# Side-chain substitutions in a minibinder against a DNA polymerase V subunit

The target is the autoproteolytic subunit of bacterial translesion error-prone DNA polymerase V: MNHRPALRPAGRLASISRPGPLPLMGSRVRAGFPSPADDHLDTPLDLHAHVVKRPASTYFVRAEGDSMRGDGIHDGDLLVVDRSLEALPERILIVALDGELTVKRLRWIGQIAYLVASNPRFPAIALNGRDCQVWGVVTHVIHALPGGARP

The starting design is a 71-residue minibinder: QESIDEIAARLRRMSPEEVDEFLDEFLRSDQGRKMKLRDIERLLEVFQEKGLDEAHNRVATHFVAQNGIKQ

Modelled complex:
């Protein structure tokens, strides 16, 4: 229904276009074996709300290369990054090091912090005294499979 | 051309609305497109200090879109 646009915009068409939560099956699908059909539904899932817990501190980046392949991160994957999270051990970080941004896992060996890849072709980088700034913690990876749109 | 230090100083004195207006023009400028990582981090420090999360995300996303994440 049209409104008088001279005073206020009529119809929030852009705000209507966002889909709401979508169905989530109540039971898991078993890999490798057929599963009985299950008509139970869990609470509907809003994917944006599921992966973006703190929108003000969250942004998305594309992974480049295969240095984190062992963690299931492949070239071109979409990463969800949260700047508000603490850089705790074993978290995957976006890090500014030597004038470049990179993605690595934080690992302590003794009292020395390292930035490690999950790919043996990439050596660990010791942080002892180096200038390093954390741009955020990677919380999710979105990997497109065959049949899906590449992001 | 204004240095990044001078820009950072100006941003510290701006209101959130003034920051948004500045970024609309600056990120499309030659200087904004050519910022190095160190320059970007100087601006991000200002946004962190002022609690300007949207400006922070906007500038961070701008840099990553142009330069990628390596290795």
């Amino acid at each position: 229904m049209n409104h008088r646009p001279a005073l206020r915009p009529a119809g929030r068409l852009a705000s209507i276009s966002r889909p709401g939560p979508l169905p989530l099956m109540g039971s898991r699908v078993r890999a490798g074996f057929p599963s009985p059909a299950d008509d139970h539904l869990d609470t509907p899932l809003d994917l944006h709300a599921h992966v973006v817990k703190r929108p003000a501190s969250t942004y998305f980046v594309r992974a480049e290369g295969d240095s984190m392949r062992g963690d299931g991160i492949h070239d071109g994957d979409l990463l969800v990054v949260d700047r508000s999270l603490e850089a705790l051990p074993e978290r995957i970080l976006i890090v500014a090091l030597d004038g470049e941004l990179t993605v690595k896992r934080l690992r302590w060996i003794g009292q020395i912090a390292y930035l490690v890849a999950s790919n043996p072709r990439f050596p660990a980088i010791a942080l002892n005294g180096r200038d390093c700034q954390v741009w955020g913690v990677v919380t999710h990876v979105i990997h497109a499979l065959p049949g899906g749109a590449r992001p | 051309q204004e240095s990044i230090d001078e820009i950072a100083a100006r941003l510290r004195r701006m209101s959130p609305e003034e920051v948004d207006e500045f970024l609309d023009e600056f990120l499309r400028s030659d200087q904004g497109r050519k910022m190095k990582l160190r320059d970007i981090e100087r601006l991000l420090e200002v946004f962190q200090e002022k609690g300007l999360d949207e400006a922070h995300n906007r500038v961070a996303t701008h840099f990553v879109a142009q330069n990628g994440i390596k290795q």

The site runs across the target's strands, where V61, I94, L101, V103 and W135 offer a hydrophobic surface, and onto loops carrying A56, R83 and E100. The binder meets it with its fourth helix (including L37 to L44), its fifth helix (including D53 to N67) and a short tail (G68 to Q71).

All structures and binding changes here are computed, and none has been confirmed by measurement. Each variant makes one substitution in the parent sequence, meaning the best binder so far, and is compared with it.

Variant 1. Say we engineer N57V into the binder: gain, loss or no real change in binding? Prediction: a loss. N57, on the fifth helix, hydrogen-bonds to the target's R83 and A56 backbone. Valine's side chain can make neither bond, which probably accounts for the drop, although the variant has no reliable bound structure to inspect.

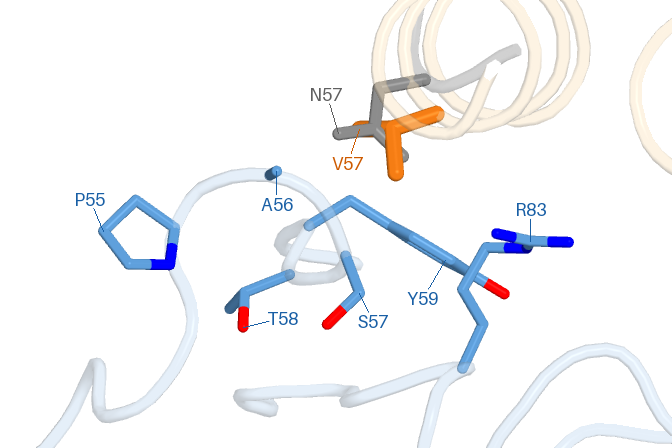
N57V near target A56 and R83, with the old side chain in gray, the new one in orange and target residues in blue. Throughout, dashed lines are the polar contacts of just the one model drawn; only those that persist from model to model count as bonds in the text.

Variant 2. If the parent sequence acquires L44F, which way does binding move? Prediction: upward, most likely. On the fourth helix, leucine and phenylalanine both rest against target W135. The partner is the same, so the gain may come from a broader aromatic surface fitting the tryptophan better. L44F is carried forward.

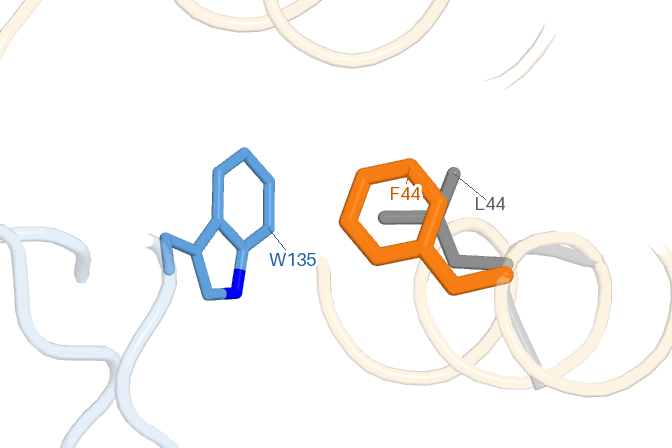
L44F beside target W135.

Variant 3. If we make N57E, do we lose affinity or gain it? Prediction: affinity falls sharply. In the new parent sequence, N57 hydrogen-bonds to the target's R83 and the backbone of A56 and T58, and lies against Y59. The variant cannot be placed with confidence. Glutamate could pair with arginine in principle, but it is longer and lacks asparagine's hydrogen-bond donor, so it probably fits this network poorly.

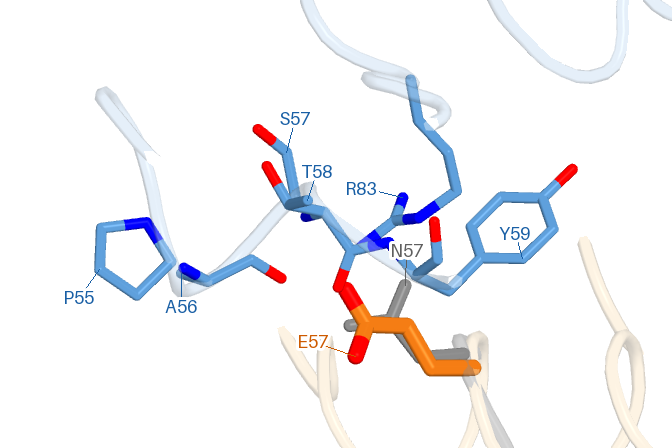
N57E laid onto the parent's pose, near target A56, T58, Y59 and R83.

Variant 4. Say we introduce D53F: gain, loss or no real change? Prediction: a large loss. D53, on the fifth helix, touches target A56 and forms a salt bridge with target R83. Phenylalanine replaces that negative charge with a bulky nonpolar ring. The resulting binding mode is uncertain, but losing the charge pair is a plausible cause.

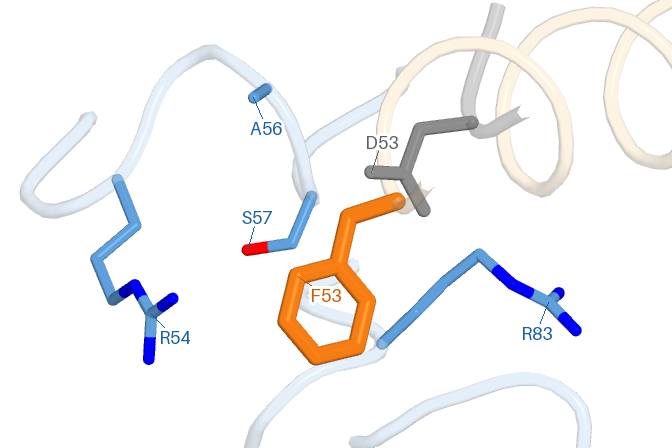
D53F with target R54, A56, S57 and R83.

Variant 5. Suppose the parent sequence picks up A60Y: where does binding go? Prediction: far downward. A60 sits on the fifth helix against the target's Y59 and W135. No dependable complex emerges with tyrosine, suggesting that a space suited to a methyl group cannot take a whole ring.

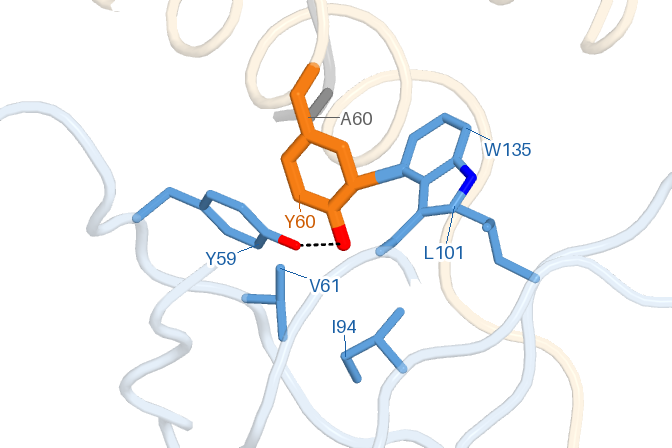
A60Y among target Y59, V61 and W135.

Variant 6. If we make V64Y, what happens to affinity? Prediction: it drops steeply. One helical turn beyond A60, V64 makes a compact hydrophobic contact with target V61. The model cannot settle on a placement for the variant. Tyrosine may be too large to let the helix lie close to the strands.

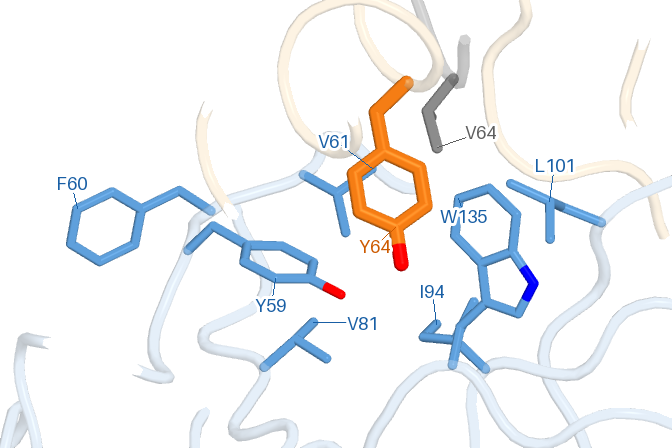
V64Y near target Y59, V61, I94 and L101.

Variant 7. Say we build in F63Q: gain, loss or little difference? Prediction: a gain. F63, on the fifth helix, contacts target L101 and W135, while glutamine keeps only W135. Elsewhere, binder V64 now reaches target L101 and the backbone of binder I69 hydrogen-bonds to target E64, though binder L37 loses touch with target A96. Removing the ring may let its neighbours settle more favorably. F63Q joins the parent sequence.

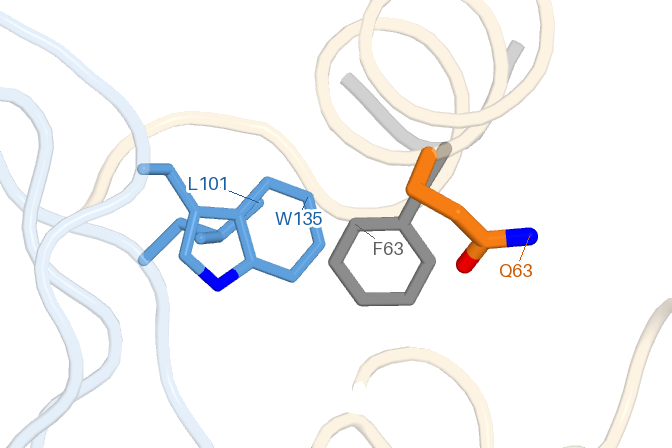
F63Q beside target L101 and W135.

Variant 8. If the parent sequence acquires I40Y, in which direction does binding move? Prediction: strongly downward. I40 is another fourth-helix residue leaning on target W135. The variant yields no trustworthy pose, so crowding by tyrosine is only an inference. An aromatic ring can suit position 44 without suiting every position around the same tryptophan.

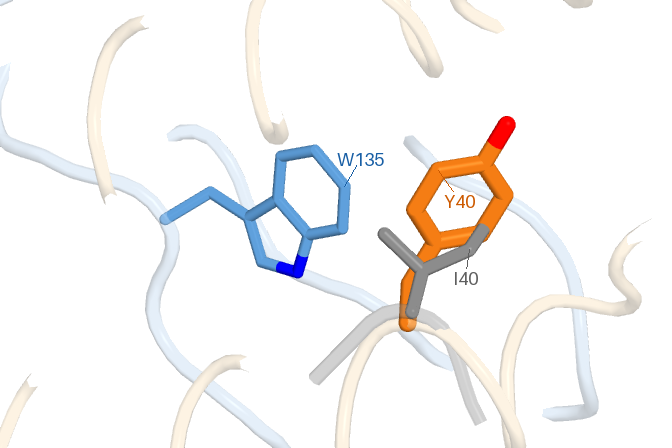
I40Y next to target W135.

Variant 9. If we make F44P, is affinity lost, kept or gained? Prediction: much of it is lost. The parent's F44 lies against target W135, and the variant's position on the target is unresolved. Proline removes the aromatic surface and cannot donate a helical backbone hydrogen bond, so it may damage both the contact and the helix.

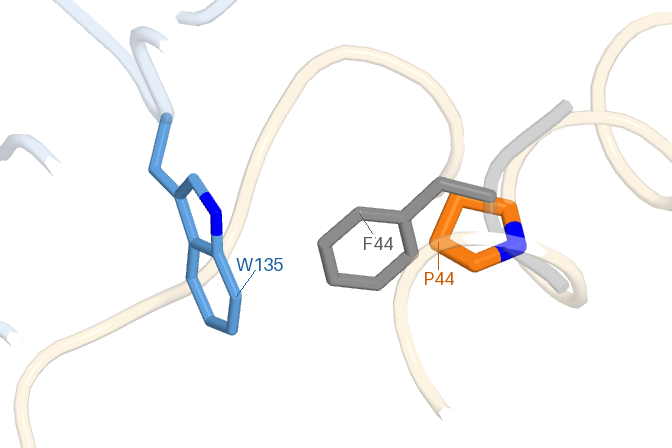
F44P laid onto the parent's pose, beside target W135.

Variant 10. Say we engineer in D53M: gain, loss or no real change? Prediction: a large loss. Methionine is more flexible than the phenylalanine tried here earlier, yet it also gives no convincing complex. Neither can replace aspartate's salt bridge to target R83, which points to charge as the likely requirement beside target A56.

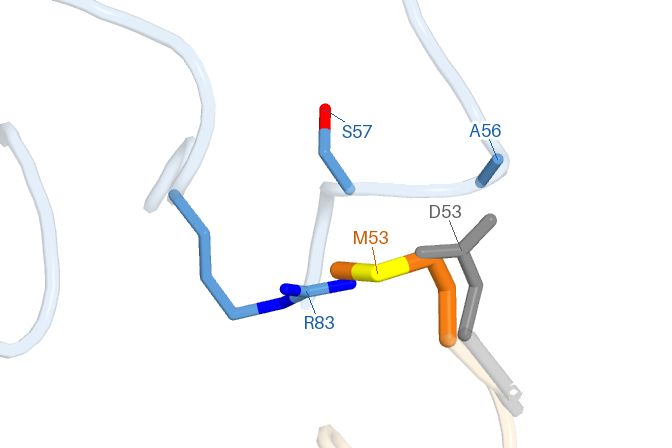
D53M laid onto the parent's pose, with target A56, S57 and R83.

Variant 11. Suppose the parent sequence takes on I69V: which way does binding go? Prediction: a long way down. In the tail, I69 nestles against target T102 and V103, while its backbone bonds to target E64. Valine is just one carbon smaller, but the bound arrangement becomes uncertain. It may not reach far enough to anchor the tail.

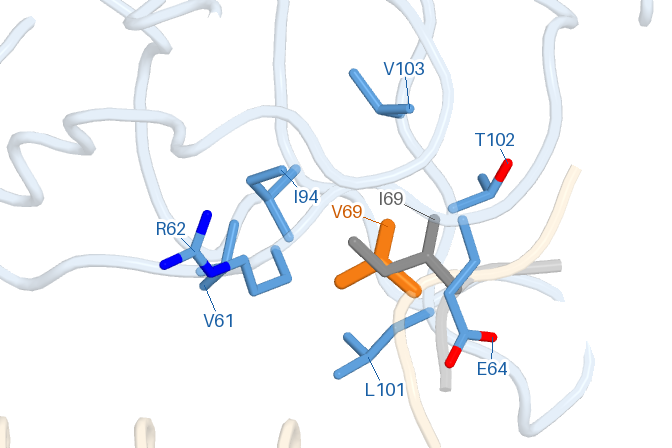
I69V among target E64, I94, T102 and V103.

Variant 12. If we make K70G, how does affinity respond? Prediction: it falls heavily. K70, in the tail, lies against target E100 and forms a salt bridge with it, while its backbone hydrogen-bonds to target L101 and T102. The variant has no well-defined pose. Glycine removes the charge and adds flexibility, which could loosen those backbone bonds too.

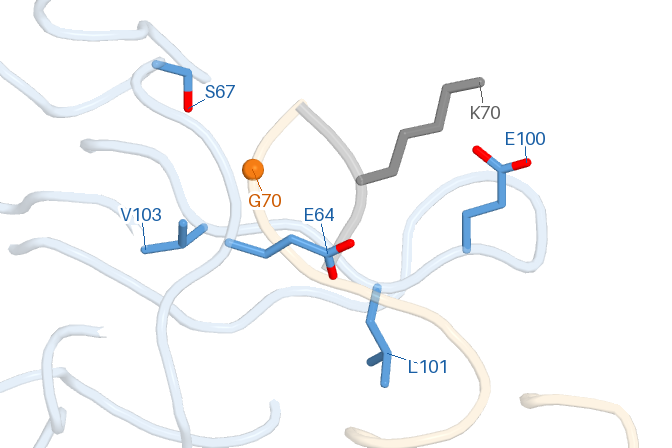
K70G laid onto the parent's pose, near target E100, L101 and V103.

Variant 13. Say we introduce Q71V: gain, loss or neither? Prediction: a loss. The terminal Q71 touches target G65, S67 and F122, with hydrogen bonds to the target's D66 backbone and K104. Valine sits differently, adding contacts with target A63, M68 and V103 and backbone bonds to E64, D66 and S67. However, it leaves F122 and K104, while binder V64 loses target L101 and binder I69 loses its bond to E64. The new contacts apparently do not repay those losses.

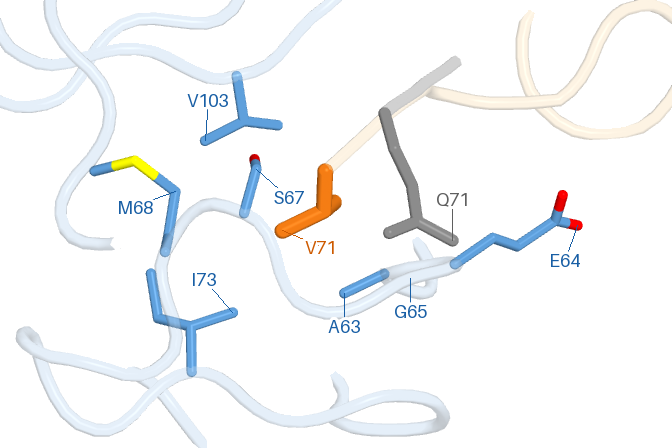
Q71V with the old binder laid onto the new pose, near target A63, E64, S67 and M68.

Variant 14. If the parent sequence acquires Q71Y, where does binding move? Prediction: downward, most likely. Tyrosine touches target E64, G65, S67 and F122, but the hydrogen bonds to target D66 and K104 disappear. As with valine, binder I69 loses its backbone bond to E64, suggesting that glutamine helps position the whole tail.

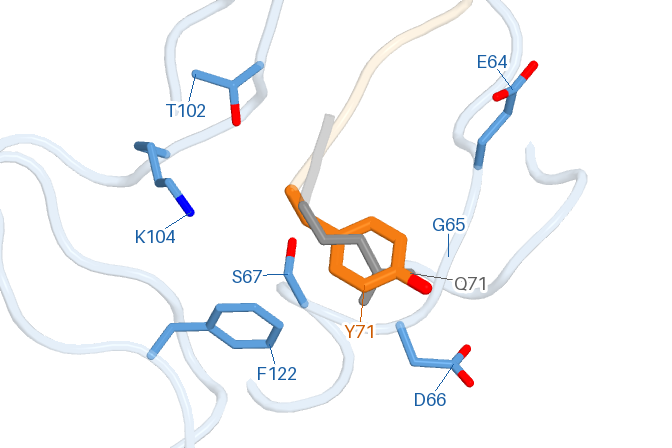
Q71Y with target E64, G65, S67 and F122.

Variant 15. If we make N67Y, do we gain affinity or lose it? Prediction: we lose a great deal. At the end of the fifth helix, both asparagine and tyrosine only graze target L101. Binder Q71 stops resting against target S67, but the contacts do not explain so large a drop.

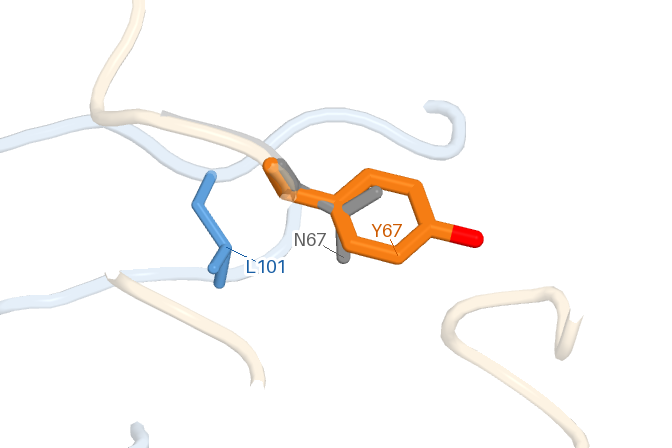
N67Y near target L101.

Variant 16. Say we build in I69L: gain, loss or no real change? Prediction: a large gain. Leucine keeps the backbone bond to target E64 and the contacts with T102 and V103, and also reaches target I94 and L101, although binder V64 gives up L101. Leucine branches farther from the backbone than isoleucine or valine, which may let it fill this hydrophobic patch better. I69L is carried forward.

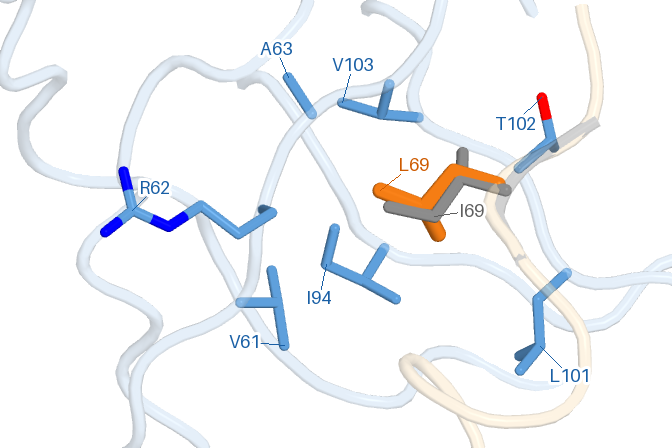
I69L among target I94, L101, T102 and V103.

Variant 17. Suppose the parent sequence picks up L37V: which way does binding move? Prediction: downward. From the fourth helix, L37 spans target G99, E100, L101 and W135. Valine keeps only G99 and L101. Binder V64 gains a contact with W135, but that seems too little to offset the shorter reach.

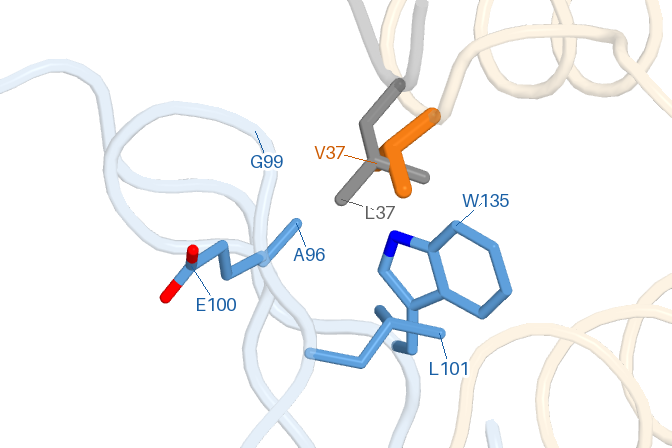
L37V with target G99, E100, L101 and W135.

Variant 18. If we make G68M, what becomes of affinity? Prediction: it falls sharply. G68, where helix gives way to tail, only brushes target E64 and L101. Methionine makes fuller contact with E64, but binder L69 loses its hydrogen bond to that residue, and binder Q71 loses its bonds to the target's D66 and S67 backbone. Glycine probably allows a turn that lines up the tail.

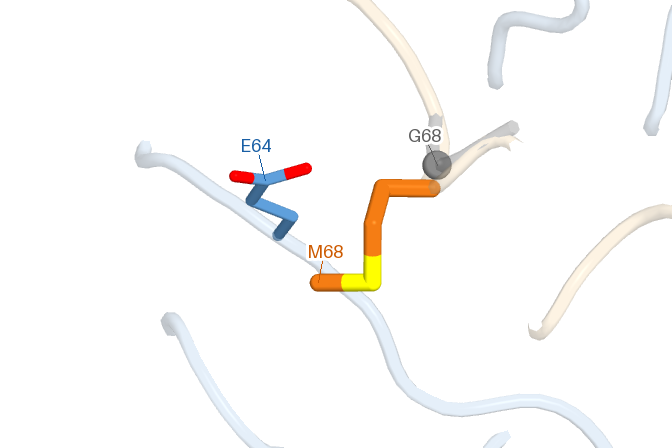
G68M beside target E64.

The best design overall combines L44F, F63Q and I69L, has a confidently modelled interface and is predicted to bind far better than the start: QESIDEIAARLRRMSPEEVDEFLDEFLRSDQGRKMKLRDIERLFEVFQEKGLDEAHNRVATHQVAQNGLKQ

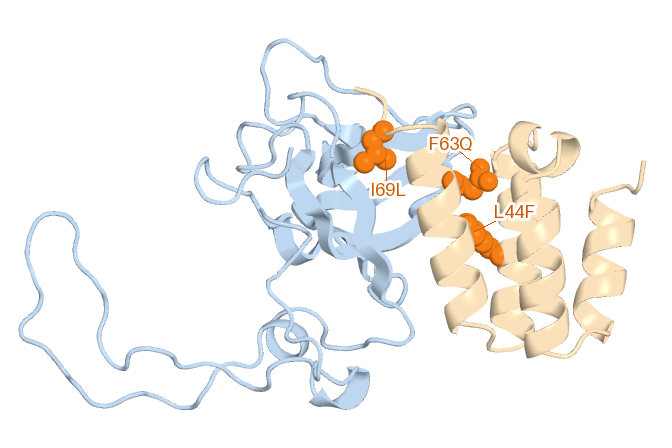
The whole final complex, with the target in pale blue, the binder in pale orange and the side chains that differ from the start as orange spheres.

So what does this target want from a binder? Around its W135 and the neighbouring strands, the predictions favor carefully sized hydrophobic side chains: leucine at binder position 37, isoleucine at 40, phenylalanine at 44, alanine at 60 and valine at 64. Position 63 does better with glutamine than with phenylalanine. Near target R83, they favor polar partners, with D53 supplying a negative charge and N57 a short amide that can both donate and accept hydrogen bonds.

In the binder's tail, the predictions favor glycine at 68, leucine at 69 reaching toward target I94 and L101, and lysine at 70 and glutamine at 71 maintaining hydrogen bonds along the target's strand and loop. They argue against tyrosine at 40, 60, 64 or 67, proline at 44, shortening 37 or 69 to valine, and trading the tail's hydrogen bonds for extra hydrophobic contact.